A helical minibinder on hemerythrin, one swap at a time

Let me begin with a tyrosine. It lies on a helix of hemerythrin, an iron-containing protein best known for carrying oxygen in some marine invertebrates, and it offers a binder both an aromatic ring and a polar hydroxyl. Around it the site mixes greasy side chains with charged ones, so a binder here has to satisfy both.

The target sequence: MPFDFKWKEEYSMHVQEIDQQHKKMIGMISDLFDSINKKDTKEKLGGILDELIKYAGYHFATEEKYFVLFNYENTEEHINEHHKFTAKVLDLQKKYLNHEIEISFELIDFLEDWLLYHLLESDKKYIKCFTEHGLK

The binder is a 78-residue minibinder, and we start from this sequence: NIKEELKELKDEKITSKLFIEFDGLRIVAFAAAYKETDDKDQKEELRKIIERLKEERAEFVEEYDALSKEIEEAEKQQ

Predicted starting complex, target first:
């Protein structure tokens, strides 16, 4: 199956550090898709997924740092969204490690859908705050 | 049953490990912010957040270690 989740300029938060992290996450989801398509080993698929999860944590930490530094008004709401992603990913990771599911295109669809929501619905709300405080 | 109990222990261990890692990443990020700001009020706020994260992470580490021992003992019964 062709996979076409690529960076688009409409995804930009106009903050280089954040845009680079989002681009990285898009690339990791694409790598996971390509690995499934190549029928790579479960170990390689699991490794790519684990690195994506760790990078998401790193990305969340970056955003949350700025929320505190800038007293962002929607800090609690946004952190709750990070918590919901973490809970879902944890559930999937447990099921994968317990051999209850396979890393599959359905998981890719979930990751893509979540990241698009994160970019277009949640992260767009902080652009004004971050840019007003000097992030470029 | 022991098989289901062992699964629950392993699931809890995976949970603890993830939160240890995520708290660690947050501590690093907030420590960097602490070094960059010259605002005394922000430094104090960041210090409190970092200390809270360290305490939380330590609790997960303790839980992770306890679960590891419990799993090891349960596996000896198989």
């Amino acid at each position: 199956m062709p996979f076409d989740f690529k960076w688009k300029e409409e995804y930009s938060m106009h903050v280089q550090e954040i845009d680079q992290q989002h681009k990285k996450m898009i690339g990791m989801i694409s790598d996971l898709f390509d690995s499934i398509n190549k029928k790579d080993t479960k170990e390689k698929l699991g490794g790519i997924l684990d690195e994506l999860i760790k990078y998401a944590g790193y990305h969340f930490a970056t955003e949350e740092k700025y929320f505190v530094l800038f007293n962002y008004e929607n800090t609690e709401e946004h952190i709750n969204e990070h918590h919901k992603f973490t809970a879902k990913v944890l559930d999937l990771q447990k099921k994968y490690l317990n051999h209850e599911i396979e890393i599959s295109f359905e998981l890719i669809d979930f990751l893509e859908d979540w990241l698009l929501y994160h970019l277009l619905e949640s992260d767009k709300k902080y652009i004004k705050c971050f840019t007003e405080h000097g992030l470029k | 049953n022991i098989k289901e109990e062992l699964k629950e222990l392993k699931d809890e261990k995976i949970t603890s490990k993830l939160f240890i890692e995520f708290d660690g990443l947050r501590i690093v990020a907030f420590a960097a912010a602490y070094k960059e700001t010259d605002d005394k009020d922000q430094k104090e706020e960041l210090r409190k957040i970092i200390e809270r994260l360290k305490e939380e992470r330590a609790e997960f580490v303790e839980e992770y270690d306890a679960l590891s021992k419990e799993i090891e003992e349960a596996e000896k019964q198989q």

The tyrosine is Tyr58 of the target. In the starting model, the binder's helix 1 supplies most of the contacts, running from the region of Asn98 and Glu100 past Tyr58 to Leu69. Helix 2 adds a smaller patch around Val68. Each effect below comes from comparing how a structure prediction model scores the interfaces, so structures and outcomes alike are computed, not measured. Every candidate is compared with the parent, the best design so far.

1. The first candidate is A33E, on helix 1 of the binder. This swap is predicted to be strongly deleterious, and the parent stays. Ala33 is a small side chain resting against Lys65 and Leu69 of the target. The model does not place Glu33 reliably, so its new contacts can't be read. A likely reason is that a larger, charged group suits the greasy side of this spot, at Leu69, poorly.

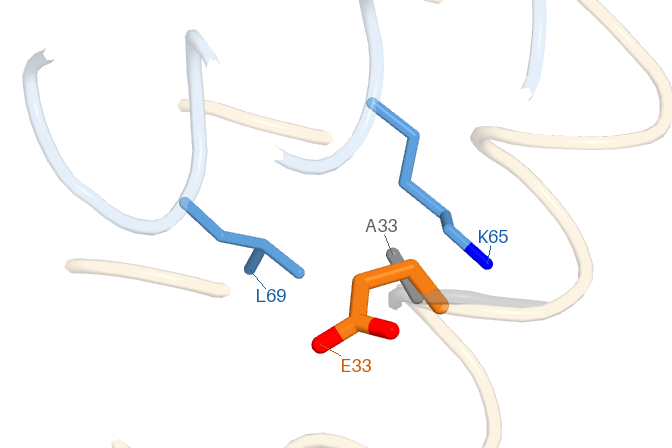
Close-up of A33E laid onto the parent's pose, with the old side chain gray, the new one orange, and target residues Lys65 and Leu69 blue. These views use one predicted model apiece and draw its polar contacts as dashes; some don't hold up in repeat predictions, and the text doesn't count them.

2. Next comes I14L, also on helix 1. Predicted affinity increases, and Leu14 is carried into the new parent. Ile14 touches Lys94 and Leu97 of the target; Leu14 keeps both and adds Leu90 and Gln93. The two side chains are equally greasy, so the gain probably comes from leucine's different shape reaching more of the surface. Elsewhere, binder Glu21 gains contact with Lys54, while Leu46 takes over from Glu45 against Val68.

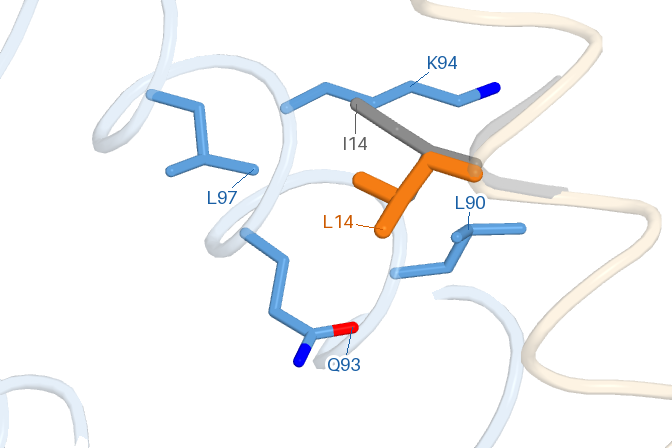
Close-up of I14L with target residues Leu90, Gln93, Lys94 and Leu97.

3. Now a triple swap on helix 1: K7H/D11R/F19L. Together these are predicted to weaken binding sharply, so the parent is kept. Lys7 had touched Asn98 and formed a salt bridge with Glu100; His7 holds no steady contact. Arg11 retains the hydrogen bond to Asn98 and gains Leu97, and Leu19 gains Leu90. Yet Leu14 loses Lys94, and Thr15 loses its hydrogen bond to that lysine. One plausible factor is charge, since Arg11 puts a positive group beside Lys94 where Asp11 had a negative one. The three effects can't be separated.

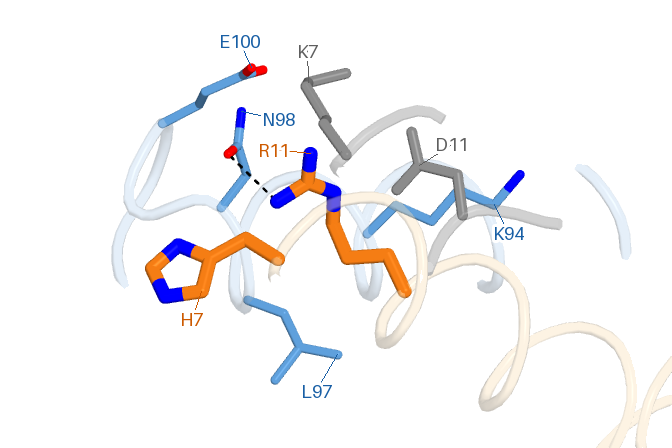
Close-up of K7H and D11R with target residues Lys94, Leu97, Asn98 and Glu100.

4. F22L changes a helix 1 residue facing the middle of the site. It is predicted to be damaging, though not drastically, and the parent keeps Phe22. The phenylalanine reaches Ile53, Gly57 and Thr86 of the target. Leu22 loses Ile53 and only grazes the other two. The smaller side chain probably fills this pocket less well, and a new contact between binder Thr37 and Leu69 doesn't make up for it.

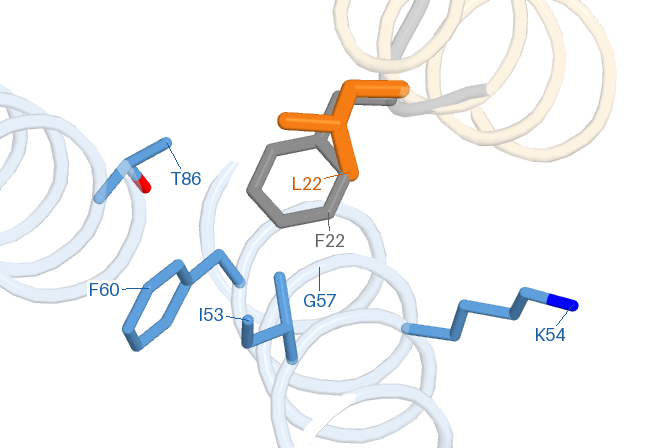
Close-up of F22L with target residues Ile53, Lys54, Gly57, Phe60 and Thr86.

5. F19A/R26I/A33V spreads three swaps along helix 1. The combination is expected to reduce affinity severely, and none is carried forward. In the parent, Phe19 lightly touches Thr86, Arg26 contacts Ala61 and pairs with Glu64, and Ala33 rests on Lys65 and Leu69. None of the replacements is placed with confidence. Isoleucine has no charge to offer Glu64, which may contribute, but the trial can't assign blame.

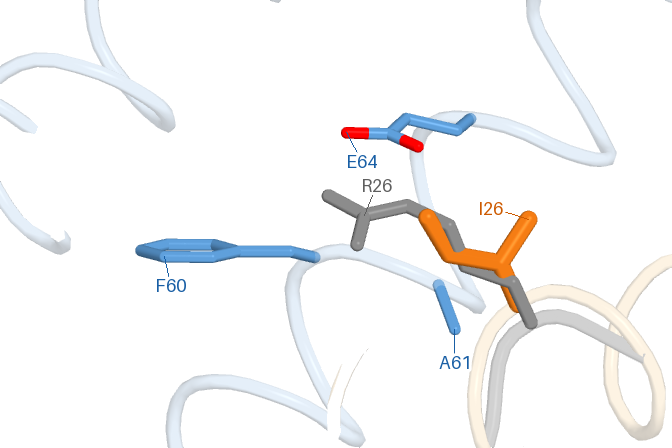
Close-up of R26I laid onto the parent's pose, with target residues Phe60, Ala61 and Glu64.

6. With L46S we move to helix 2. The swap is predicted to be strongly deleterious; the parent stands. Leu46 sits against Val68 of the target, one greasy side chain on another. Ser46 is small and polar, and its position is uncertain in the model. Losing that hydrophobic contact is the likeliest explanation.

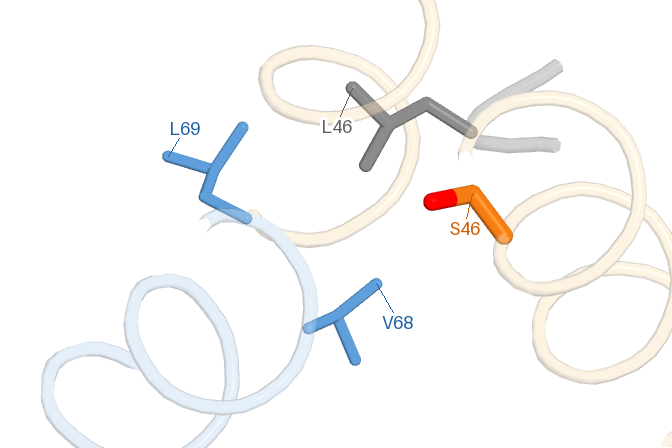
Close-up of L46S with target residues Val68 and Leu69.

7. D11K/Q42V/I49L changes one residue on helix 1 and two on helix 2. Predicted affinity decreases by a large margin, so the parent remains. Lys11 still touches Lys94 and Asn98 but loses the hydrogen bond to Asn98. Val42 keeps Leu69 without the side-chain hydrogen bond to its backbone, and Leu49 stays on Val68. Further along, Lys7 loses both Asn98 and Glu100, and Phe30 loses Val68. Like charges at Lys11 and Lys94 may be part of the problem, but the swaps aren't isolated.

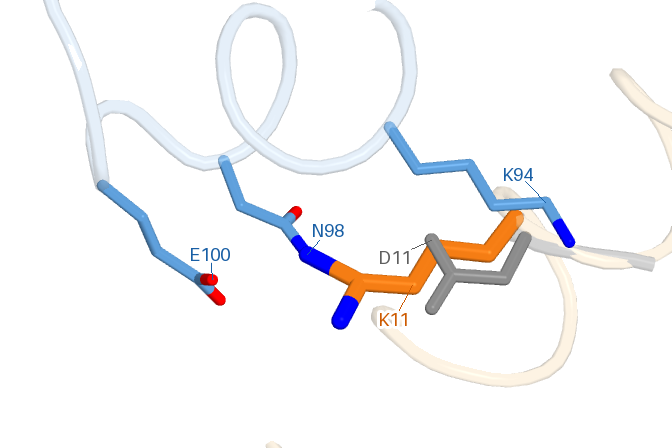
Close-up of D11K with target residues Lys94, Asn98 and Glu100.

8. R26K exchanges one basic residue for another on helix 1. It is predicted to be neutral, and the parent keeps its arginine. Arg26 and Lys26 make the same contacts, touching Ala61 and forming a salt bridge with Glu64. What seems to matter here is the positive charge, which both side chains carry.

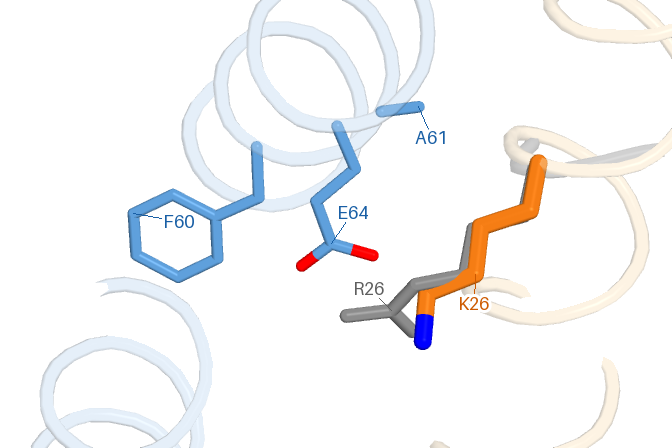
Close-up of R26K with target residues Phe60, Ala61 and Glu64.

9. Q42Y sits near the start of helix 2. The candidate is predicted to be highly damaging, and Gln42 stays in the parent. Gln42 contacts Leu69 and hydrogen-bonds to its backbone through the side chain. Tyr42 has no reliable position in the model. Its bulky ring may simply be too large for the space, though no contact shows this directly.

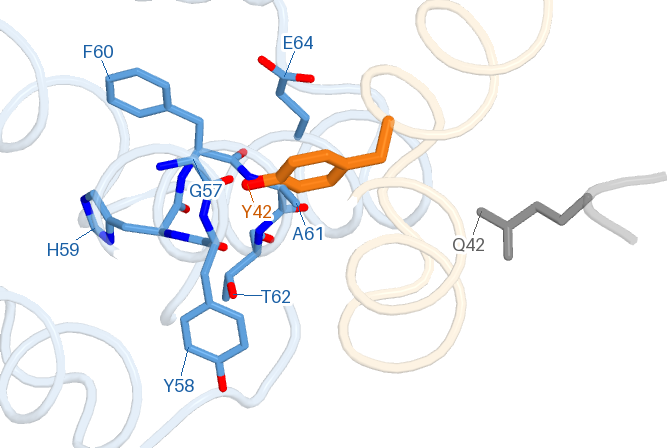
Close-up of Q42Y laid onto the parent's pose, with target residues Gly57, Tyr58, His59, Phe60, Ala61, Thr62 and Glu64.

10. A32E is a single swap on helix 1. It is predicted to be advantageous, and Glu32 joins the parent. Ala32 has no steady contact with the target, whereas Glu32 forms a salt bridge with Lys65. Opposite charges meeting is the natural explanation. Gln42 also gains a side-chain hydrogen bond to the backbone of Val68.

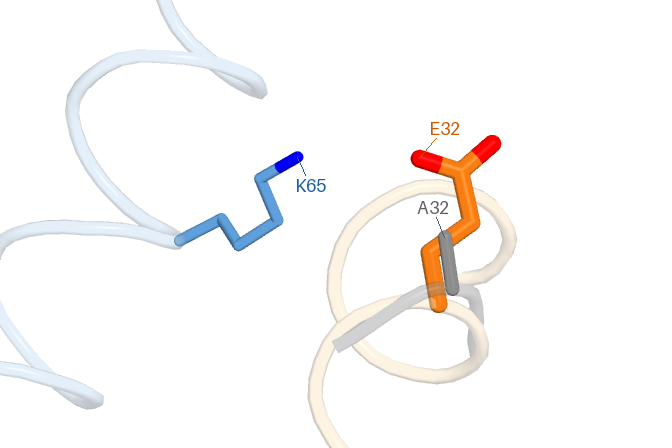
Close-up of A32E with target residue Lys65.

11. D11I/E32S/I49V touches both helices. These swaps are together predicted to be very deleterious, and all three are dropped. Ile11 keeps Lys94 but not the hydrogen bond to Asn98; Ser32 loses the salt bridge with Lys65; Val49 no longer reaches Val68. Lys7 also loses Asn98 and Glu100, and Leu14 loses Leu90. Phe19 gains Leu90 and Phe22 gains Phe60, evidently not enough. The loss of two acidic side chains near target lysines is a reasonable suspect, but the shares are unknown.

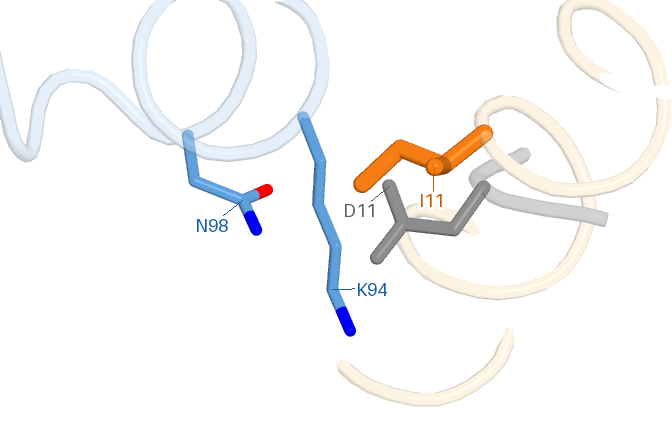
Close-up of D11I with target residues Lys94 and Asn98.

12. K7V/A29G/E45F again combines both helices. It is predicted to weaken binding greatly, and the parent is unchanged. Lys7 bridges to Glu100, Ala29 touches Ala61 and Lys65, and Glu45 lightly contacts Val68. No replacement is confidently placed. Valine can't pair with Glu100, which may hurt, but the contacts don't tell us which swap costs most.

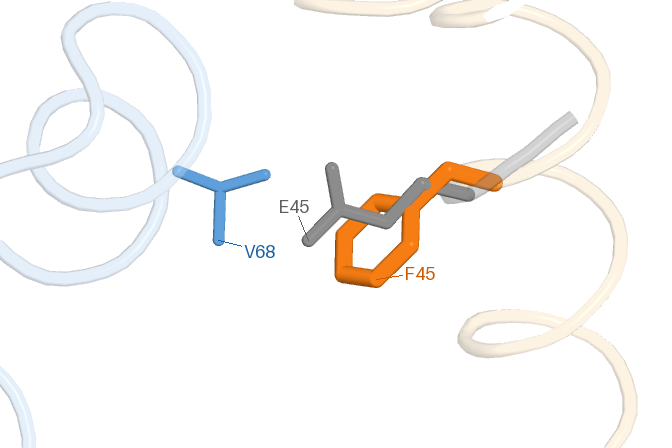
Close-up of E45F laid onto the parent's pose, with target residue Val68.

13. E32I returns to a single position on helix 1. Predicted affinity falls steeply, and Glu32 is retained. The glutamate's salt bridge with Lys65 disappears, and Ile32 finds no steady contact of its own. A greasy side chain evidently can't replace the charge pairing.

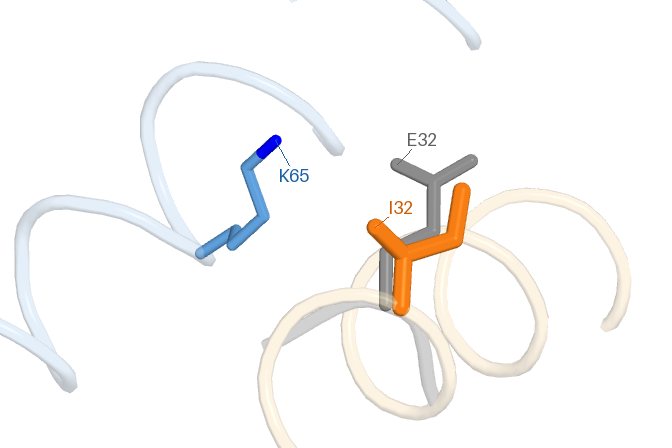
Close-up of E32I with target residue Lys65.

14. A33G/E36M/Q42I covers the end of helix 1 and the start of helix 2. The set is expected to enhance affinity, and all three swaps enter the new parent. Gly33 only skims Lys65 and Leu69. Met36 now contacts Tyr66 and Leu69, where Glu36 had touched Leu69 lightly. Ile42 gives up side-chain hydrogen bonds to the backbone of Val68 and Leu69 but rests on both residues. Far away, Lys7 trades Asn98 and Glu100 for His99 and a side-chain hydrogen bond to the backbone of Leu97, and Asp11 shifts from Lys94 to Leu97. Added greasy contact around Leu69 may explain the gain, though no single swap can claim it.

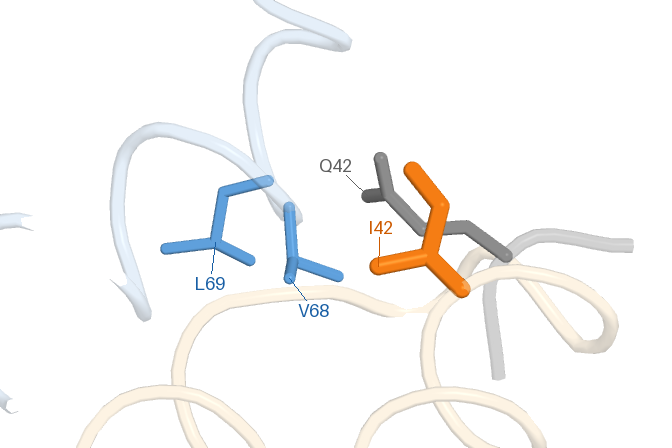
Close-up of Q42I with target residues Val68 and Leu69.

15. L25F/A29Y/L46V places two aromatics on helix 1 and trims helix 2. Binding is predicted to be far weaker, so the parent holds. Phe25 keeps Lys54 and Tyr58 and adds Gly57. Tyr29 gains a hydrogen bond to Tyr58 and touches Thr62 and Lys65 too. Val46, however, only brushes Val68 and Leu69. Lys7 and Asp11 return to Asn98, losing Leu97 and, for Lys7, His99. The shorter side chain at 46 may matter, but these contacts don't fully explain so large a drop.

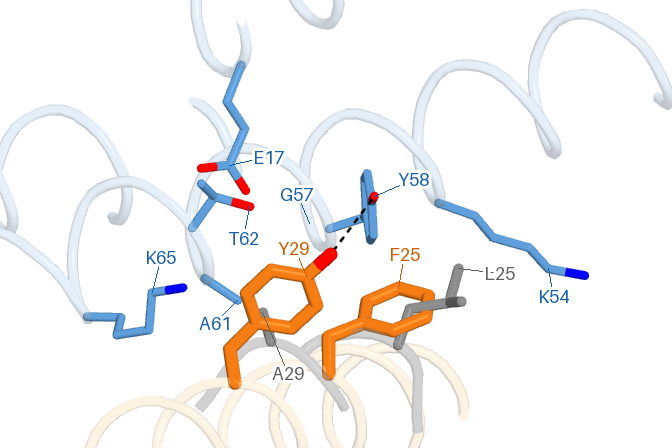
Close-up of L25F and A29Y with target residues Glu17, Lys54, Gly57, Tyr58, Ala61, Thr62 and Lys65.

16. I42M revisits the start of helix 2. It is predicted to be tolerated, with no real change, and the parent keeps Ile42. Ile42 touches Val68 and Leu69; Met42 keeps only Leu69. Both are greasy and uncharged, which probably accounts for the similar result.

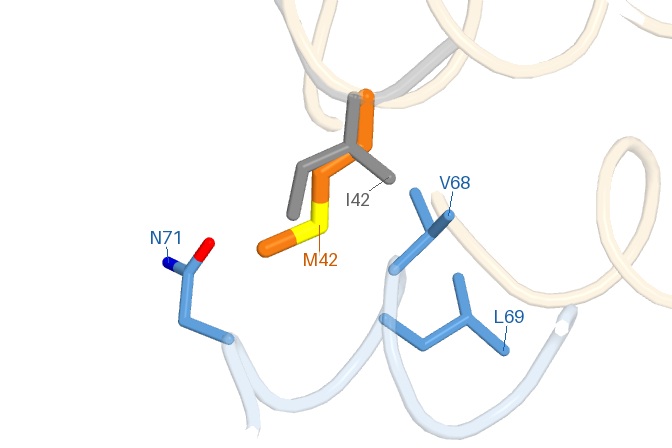
Close-up of I42M with target residues Val68, Leu69 and Asn71.

The best design is therefore the parent from A33G/E36M/Q42I, which also carries I14L and A32E. Its predicted affinity is far above that of the start: NIKEELKELKDEKLTSKLFIEFDGLRIVAFAEGYKMTDDKDIKEELRKIIERLKEERAEFVEEYDALSKEIEEAEKQQ

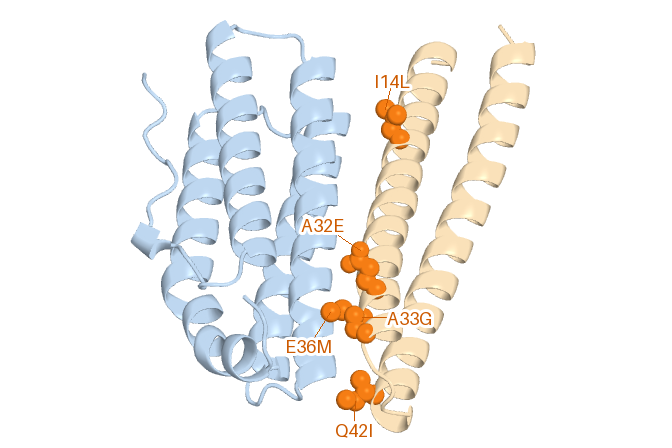
The whole final complex, with the target pale blue, the binder pale orange, and the side chains that differ from the start shown as orange spheres.

So what does this target want from a binder? The predictions favor a greasy core on helix 1: leucine at 14, touching Leu97, and phenylalanine at 22, filling the space by Ile53, Gly57 and Thr86. On helix 2, they favor leucine at 46 against Val68; serine there is clearly unfavorable, while valine was tested only in company.

Charge needs matching. An acid at 32 to meet Lys65 is the best-supported choice, since alanine and isoleucine both look worse. A base at 26 suits Glu64, and lysine or arginine will do. Keeping Lys7 and Asp11 is sensible, but their replacements were tested only in groups, so that advice is tentative.

Near Leu69, avoid glutamate at 33 and tyrosine at 42. Isoleucine and methionine look interchangeable at 42. Glycine at 33 and methionine at 36 belong to a favorable set, but their separate value is unknown. Finally, don't just count contacts: the candidate with two added aromatics gains several, and is still predicted to bind far less well.